Substitutions in a nanobody against a winged helix-turn-helix protein

The target is a winged helix-turn-helix domain-containing protein from Erysipelotrichaceae.

Target sequence: MSILLDDKTKSVCANGRNAHLTPHEYGILAYLMSHPNRTFTAEEIYRNAWNEEPYECRPIISVHIRHIREKIEVNPSQPMYLDSFWGKGYRYNQY

Starting nanobody, numbered sequentially along the chain: DVQLQASGGGSVQAGGSLRLSCVASQNVFSKGAGGWYRQVPGSQRERVALIVDDDTDYAGSVEGRFTISRDNAKNSIYLQMNNLKPEDSAVYYCRAETYRDYWGQGTQVTVSS

Backbone model:
Amino acid sequence: MSILLDDKTKSVCANGRNAHLTPHEYGILAYLMSHPNRTFTAEEIYRNAWNEEPYECRPIISVHIRHIREKIEVNPSQPMYLDSFWGKGYRYNQY
Amino acid sequence: DVQLQASGGGSVQAGGSLRLSCVASQNVFSKGAGGWYRQVPGSQRERVALIVDDDTDYAGSVEGRFTISRDNAKNSIYLQMNNLKPEDSAVYYCRAETYRDYWGQGTQVTVSS
Repeated sequence: MSILLDDKTKSVCANGRNAHLTPHEYGILAYLMSHPNRTFTAEEIYRNAWNEEPYECRPIISVHIRHIREKIEVNPSQPMYLDSFWGKGYRYNQY
Repeated sequence: DVQLQASGGGSVQAGGSLRLSCVASQNVFSKGAGGWYRQVPGSQRERVALIVDDDTDYAGSVEGRFTISRDNAKNSIYLQMNNLKPEDSAVYYCRAETYRDYWGQGTQVTVSS
């Protein structure tokens, strides 16, 4: 049901699996999870997780989201938790 | 389209080192992710190392022994493999991830006891 983050180890427990998150993977997921069910643009996510103004960040965010899904989703190609909305951004779905 | 060519494999004794290279025909590694994967016959291809922007990620079995790097001027990524073990023997494939996936042909690594 829930996903559990561990800030000390930068790890996530989801669907009976534990995985290490890279610094920006952790930053992205933690940011989205702290505001569940709210859609954020790639630029908003980049600004928060990198603490920098975004520059051509959309492909980089897209790849990070894909890699996070591989770590937390039962089926990364049909995500339950980490959703995309074409032209809008990304959202963490709280169940 | 984009072509990736992996090289640098070979035979080495346990404890040895190898450096793999992957050259892309276009500048894809700066615009997304570069990665190295490996496969032994009868098993699924497994992720070994990734580089995205300035983040790197490694499989637990290779952490501390392998280092992925990128040279954007040469459209290349590399895998420095140190302290090799027999269980590292596999065909190694490079991958570029943008909005599309690109795979290299693979290079064989064989580590003997």

All structures and binding changes described here are computed predictions, not measurements.

Trial 1. The binder is changed by G32→R in CDR1, and predicted binding is impaired. The glycine only grazes target I60 and V63, and with arginine the complex cannot be modelled reliably. A long, charged side chain may have no room against these nonpolar residues. The starting sequence remains the working design.

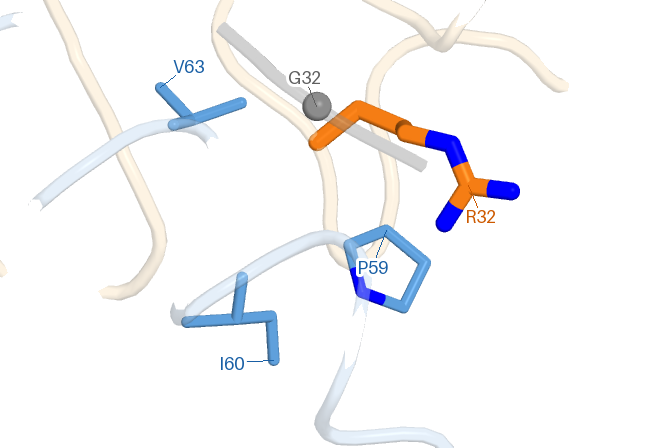
G32→R beside target P59, I60 and V63, with the old side chain in gray, the new one in orange and target residues in blue. These views use one predicted model apiece and draw its polar contacts as dashes; some don't hold up in repeat predictions, and the text doesn't count them.

Trial 2. Within the binder's CDR3, the R95→K change increases predicted affinity. Both side chains place a positive charge near target R66, but another like-charge pairing, between binder framework residue R47 and target K71, disappears. Reduced repulsion may explain the gain, and lysine's smaller charged group may also be easier to accommodate beside R66. K95 enters the working design.

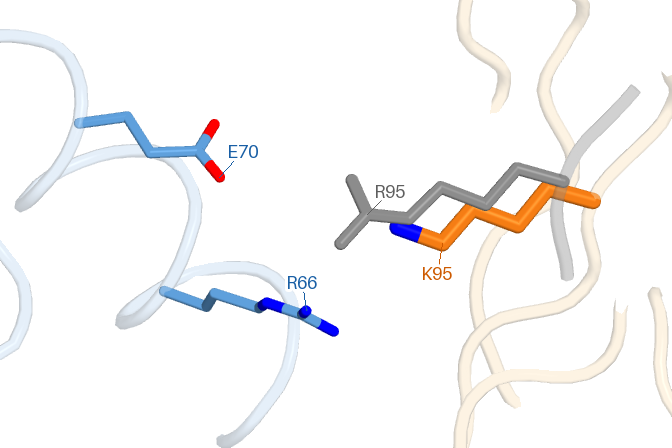
R95→K with target R66 and E70.

Trial 3. Bearing the R100→G substitution in CDR3, the binder is predicted to bind more strongly. Neither residue keeps a consistent contact with the target, so the contacts do not explain the gain. An effect on loop shape or overall charge is possible. G100 is carried forward.

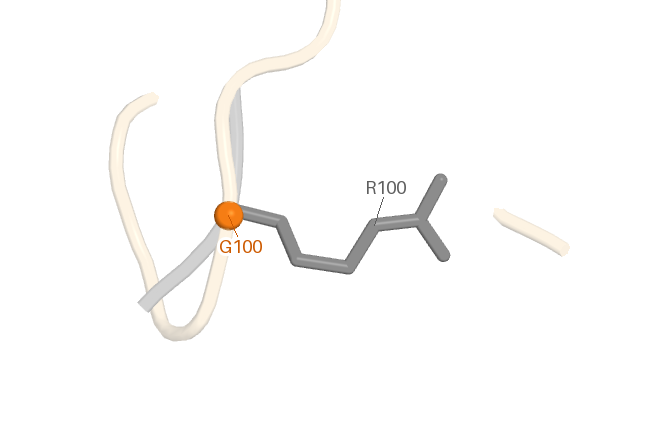
R100→G, with no target residue near enough to be drawn.

Trial 4. The D55→E variant in CDR2 is modelled to bind worse and is dropped. The aspartate lies against target T22 and H24 and hydrogen-bonds to both, including the H24 backbone. Glutamate preserves all of this and also touches target P23, so no lost contact accounts for the result. The longer side chain may pay in strain or flexibility to make the same bonds.

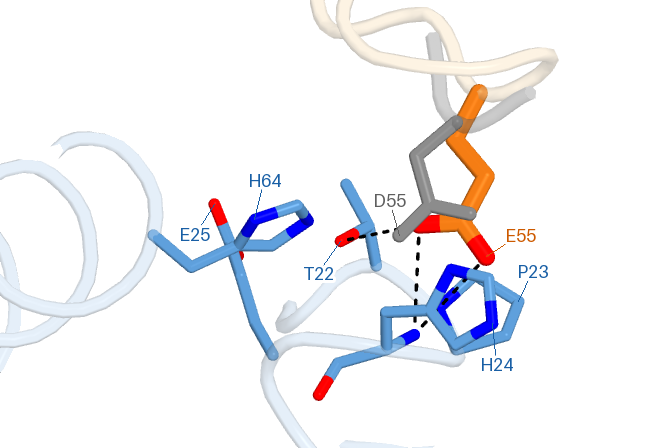
D55→E with target T22, P23, H24, E25 and H64.

Trial 5. In silico, D53→K in CDR2 should raise affinity for the target. The aspartate hydrogen-bonds to target W50. Lysine instead hydrogen-bonds to target Y46 and rests against Y46, W50 and I60, while binder D54 takes over the bond to W50 and settles against target H24. This aromatic and aliphatic patch appears to suit a long hydrocarbon stem with a polar tip. K53 joins the working design.

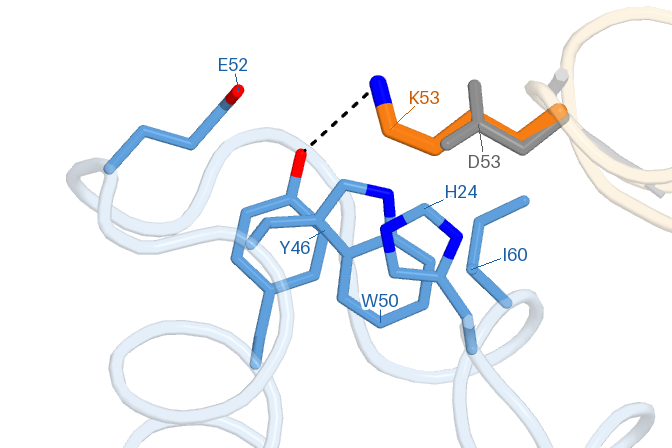
D53→K with target H24, Y46, W50, E52 and I60.

Trial 6. After T98→V in CDR3, the binder is expected to bind about as before. Threonine only brushes target P59, and the similarly sized valine makes no lasting contact. The hydroxyl therefore seems to contribute little at this edge of the interface. The working design keeps T98.

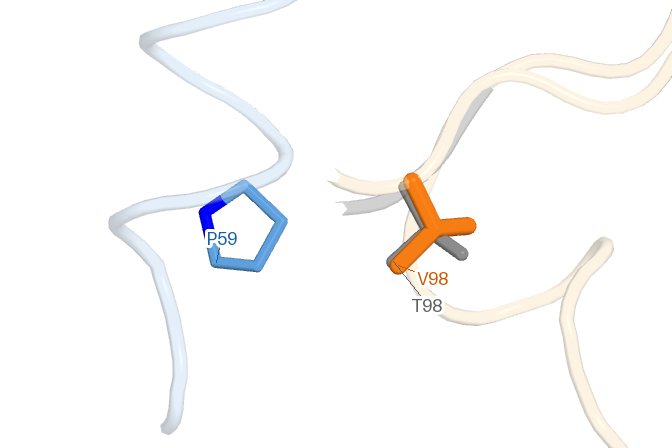
T98→V with target P59.

Trial 7. The binder is changed by D54→L in CDR2, with essentially no net effect on predicted binding. Leucine gives up the aspartate's contact with target H24 and its hydrogen bond to target W50, and binder K53 stops packing against target Y46. These interactions may be worth little, or their loss may be offset by something the contacts do not show. D54 stays.

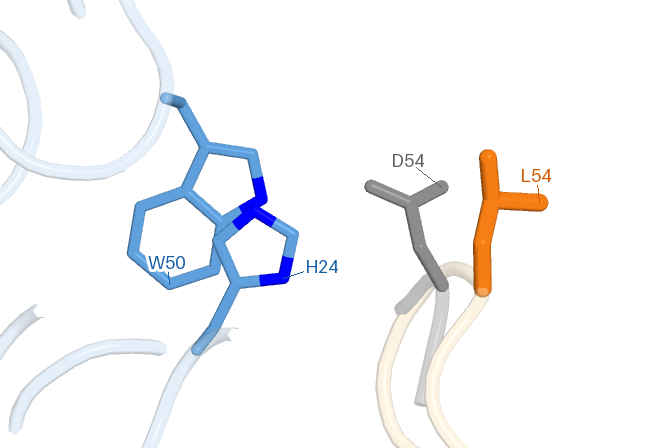
D54→L with target H24 and W50.

Trial 8. Within CDR3, the E97→W change greatly decreases the binder's predicted affinity. The glutamate lies along target R66, forms a salt bridge with it and hydrogen-bonds to target H67. The tryptophan variant has no dependable placement on the target. Lost charge and added bulk against this helix are both plausible causes, which this trial cannot separate. E97 is retained.

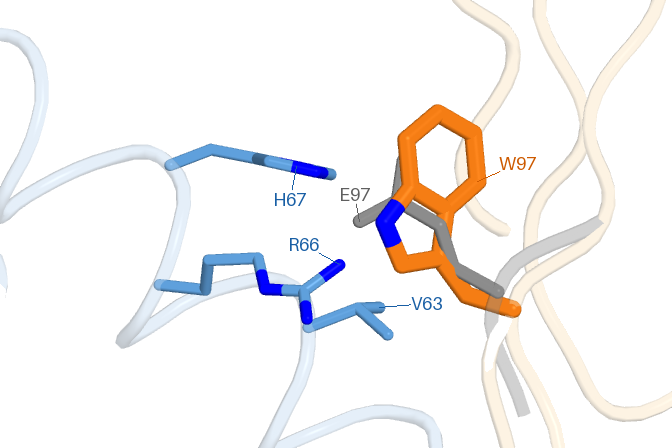
E97→W overlaid on the earlier design's pose, with target V63, R66 and H67.

Trial 9. Bearing the E97→I substitution, the binder is predicted to bind far less strongly. Its position on the target is again uncertain. Isoleucine is much smaller than tryptophan but cannot replace the salt bridge to target R66 or the hydrogen bond to H67, which suggests that the missing polar interactions matter beyond any effect of bulk. The working design is unchanged.

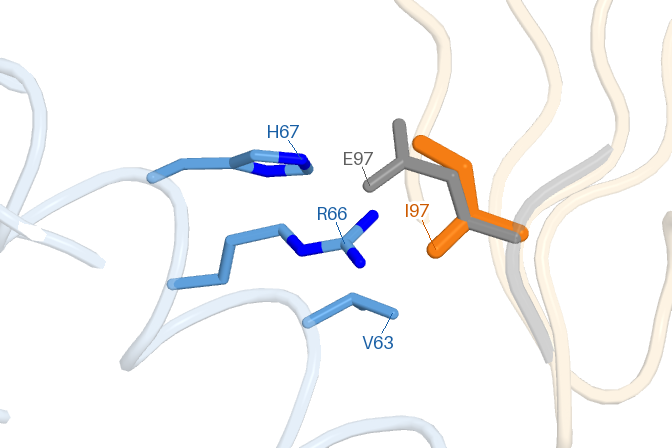
E97→I overlaid on the earlier design's pose, with target V63, R66 and H67.

Trial 10. The V52→R variant in CDR2 shows no clear gain or loss in computed binding. Valine sits against target V63 and H64. Arginine keeps that packing, hydrogen-bonds to target T22, H64 and H67, and forms a salt bridge with target E25, while binder K53 loses its hydrogen bond to target Y46. That loss, along with the cost of drawing a flexible, charged group out of water, may cancel the new interactions. V52 stays.

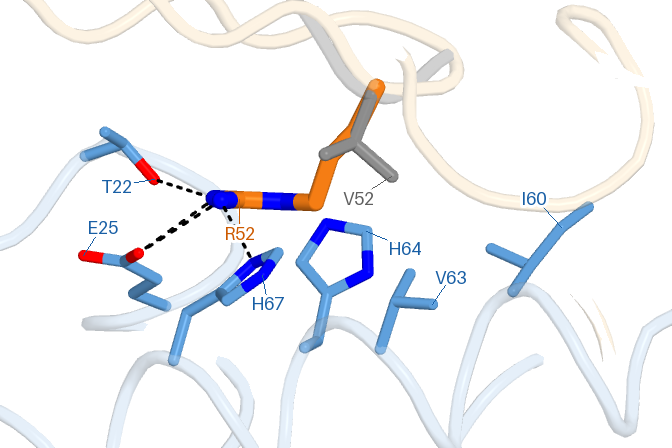
V52→R with target T22, E25, I60, V63, H64 and H67.

Trial 11. In silico, D57→N in CDR2 should sharply lower affinity. The aspartate touches target T22 and forms a salt bridge with target K71, although it also lies near the target's acidic E25. Asparagine keeps the T22 contact but loses the bridge. Because the two side chains have nearly the same shape, the charge is probably what matters. Neither relief from E25 nor a new salt bridge between binder K53 and target E52 compensates, and D57 is retained.

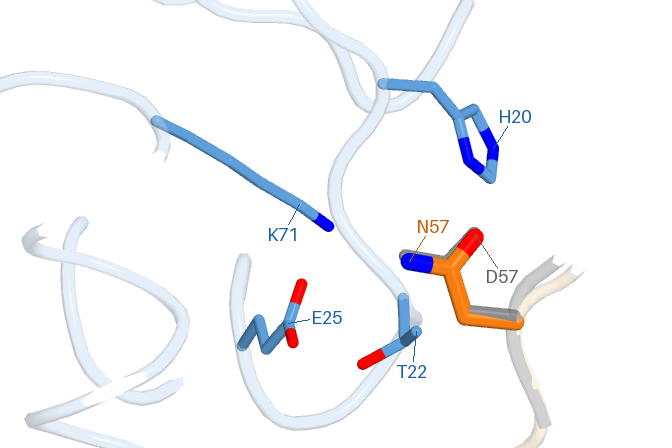
D57→N with target H20, T22, E25 and K71.

Trial 12. After D57→L, the binder is expected to bind much more loosely. The salt bridge to target K71 is lost again, and the binder shifts so that leucine lies against target P59, I60 and V63 instead of T22. Binder A33 loses contact with target V63, and binder D54 with target H24. The shift suggests that the aspartate helps orient the binder, a role the new nonpolar packing does not replace. The substitution is discarded.

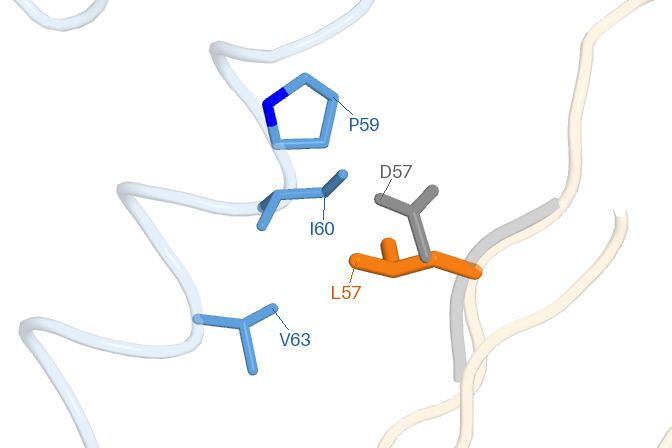
D57→L with target P59, I60 and V63, the old binder overlaid on the new pose.

Trial 13. The binder is changed by D54→P, and modelled binding weakens. Proline still touches target H24 but has no hydrogen bond to target W50. Binder A33 and V52 both lose their packing against target V63, as does binder K53 against target Y46. Since leucine also gives up the W50 bond without a clear penalty, the likelier cause is that proline constrains the CDR2 backbone and disturbs nearby packing. D54 remains.

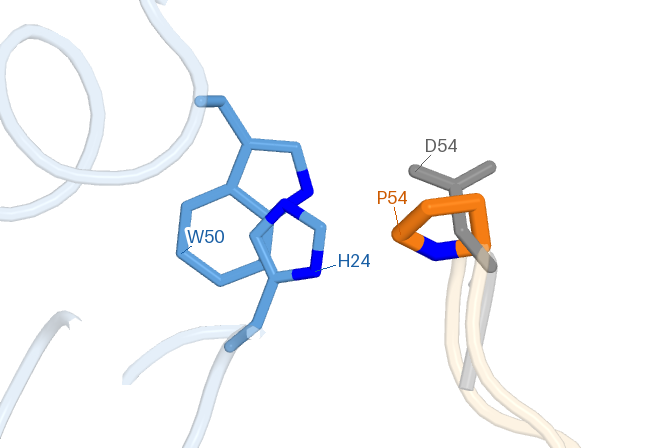
D54→P with target H24 and W50.

Trial 14. Within the binder, the E97→T change greatly decreases predicted affinity. No well-defined complex emerges. Threonine can form hydrogen bonds, but it is short and neutral, so polarity alone appears insufficient opposite target R66 and H67. Together with tryptophan and isoleucine, it points to a need for glutamate's charge, probably with its reach as well. E97 stays.

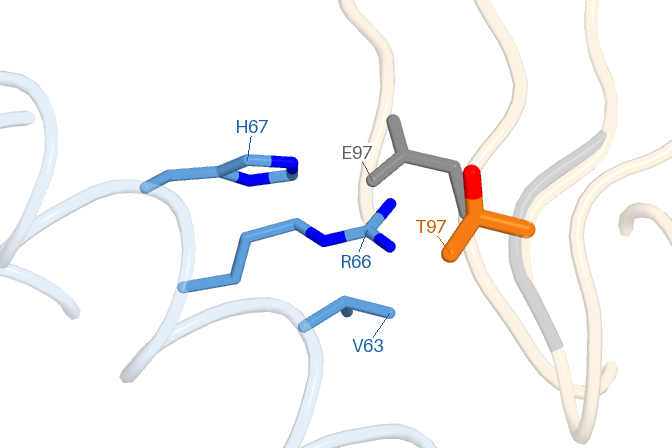
E97→T overlaid on the earlier design's pose, with target V63, R66 and H67.

Trial 15. Bearing the K53→R substitution, the binder is predicted to bind with about the same strength. Arginine keeps the hydrogen bond to target Y46 and the contact with I60, but trades packing against Y46 and W50 for packing and a hydrogen bond with target Y55. Binder V52 gains contact with target I60, while binder D54 disengages from target H24 and W50. The exchanges seem to balance, and the working design keeps K53.

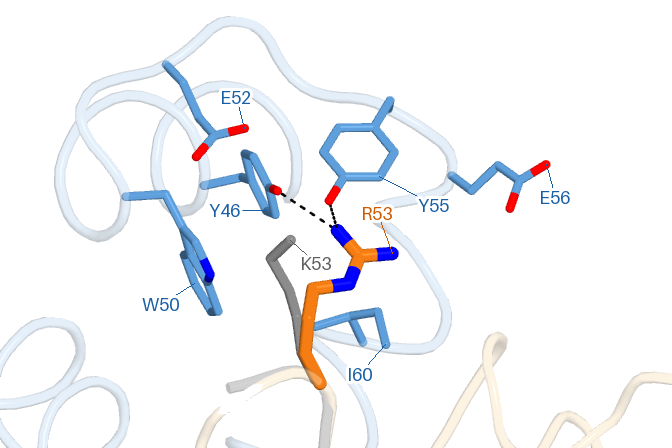
K53→R with target Y46, W50, E52, Y55, E56 and I60.

Trial 16. The A33→K variant in CDR1 is computed to bind far worse and is dropped. Alanine's methyl group rests against target V63, whereas the lysine variant cannot be placed with confidence. As at binder position 32, a long, charged side chain probably does not fit where CDR1 approaches the nonpolar surface of the helix.

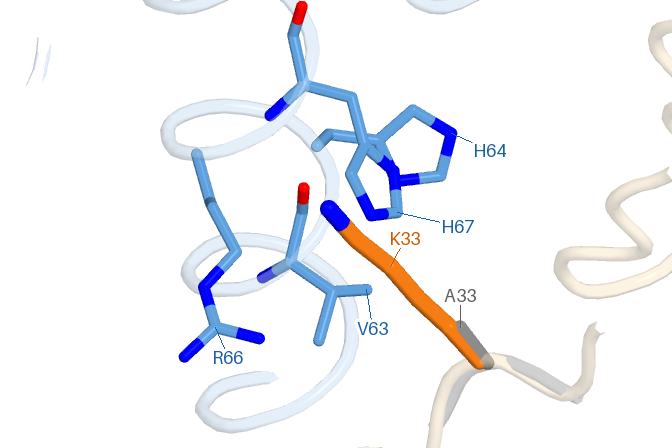
A33→K overlaid on the earlier design's pose, with target V63, H64, R66 and H67.

The best design overall carries D53→K, R95→K and R100→G. Its predicted binding is far better than that of the starting nanobody, and its interface is modelled with confidence.

Final sequence: DVQLQASGGGSVQAGGSLRLSCVASQNVFSKGAGGWYRQVPGSQRERVALIVKDDTDYAGSVEGRFTISRDNAKNSIYLQMNNLKPEDSAVYYCKAETYGDYWGQGTQVTVSS

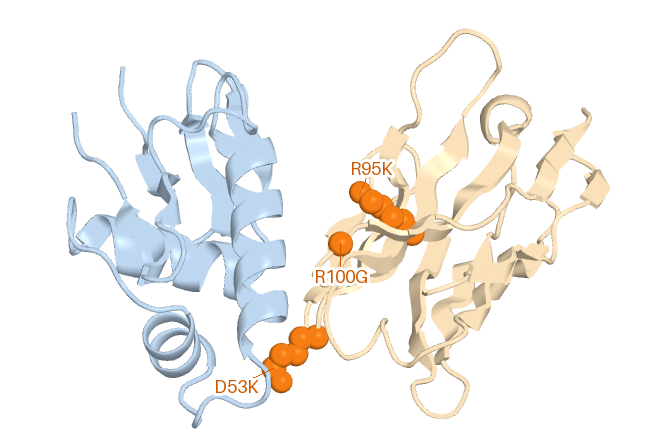
The whole final complex, with the target in pale blue, the binder in pale orange and side chains that differ from the start as orange spheres.

Against this target, the predictions favor acidic binder residues facing the basic side chains of the helix that carries R66 and K71. Binder E97 pairs with target R66 and H67, binder D57 pairs with target K71, and every replacement tried at either position brings a large predicted loss. Salt bridges from binder D101 to target R66 and binder R47 to target E70 also appear in the model, as does packing of binder L50 against target H67 and binder Y99 against target P59, but these positions are untested.

In the binder's CDR2, the predictions favor a long, basic side chain at 53, lysine or arginine, to reach target Y46 and I60, and aspartate over glutamate at 55, beside target T22 and H24. Valine suffices at 52, where arginine's extra contacts bring no clear benefit. In CDR3, lysine at 95 and glycine at 100 are each preferred to arginine, while 98 accepts threonine or valine. The changes to avoid are neutral replacements at 57 or 97, proline at 54, and long, basic side chains at 32 or 33, where small residues appear to suit the surface around target V63.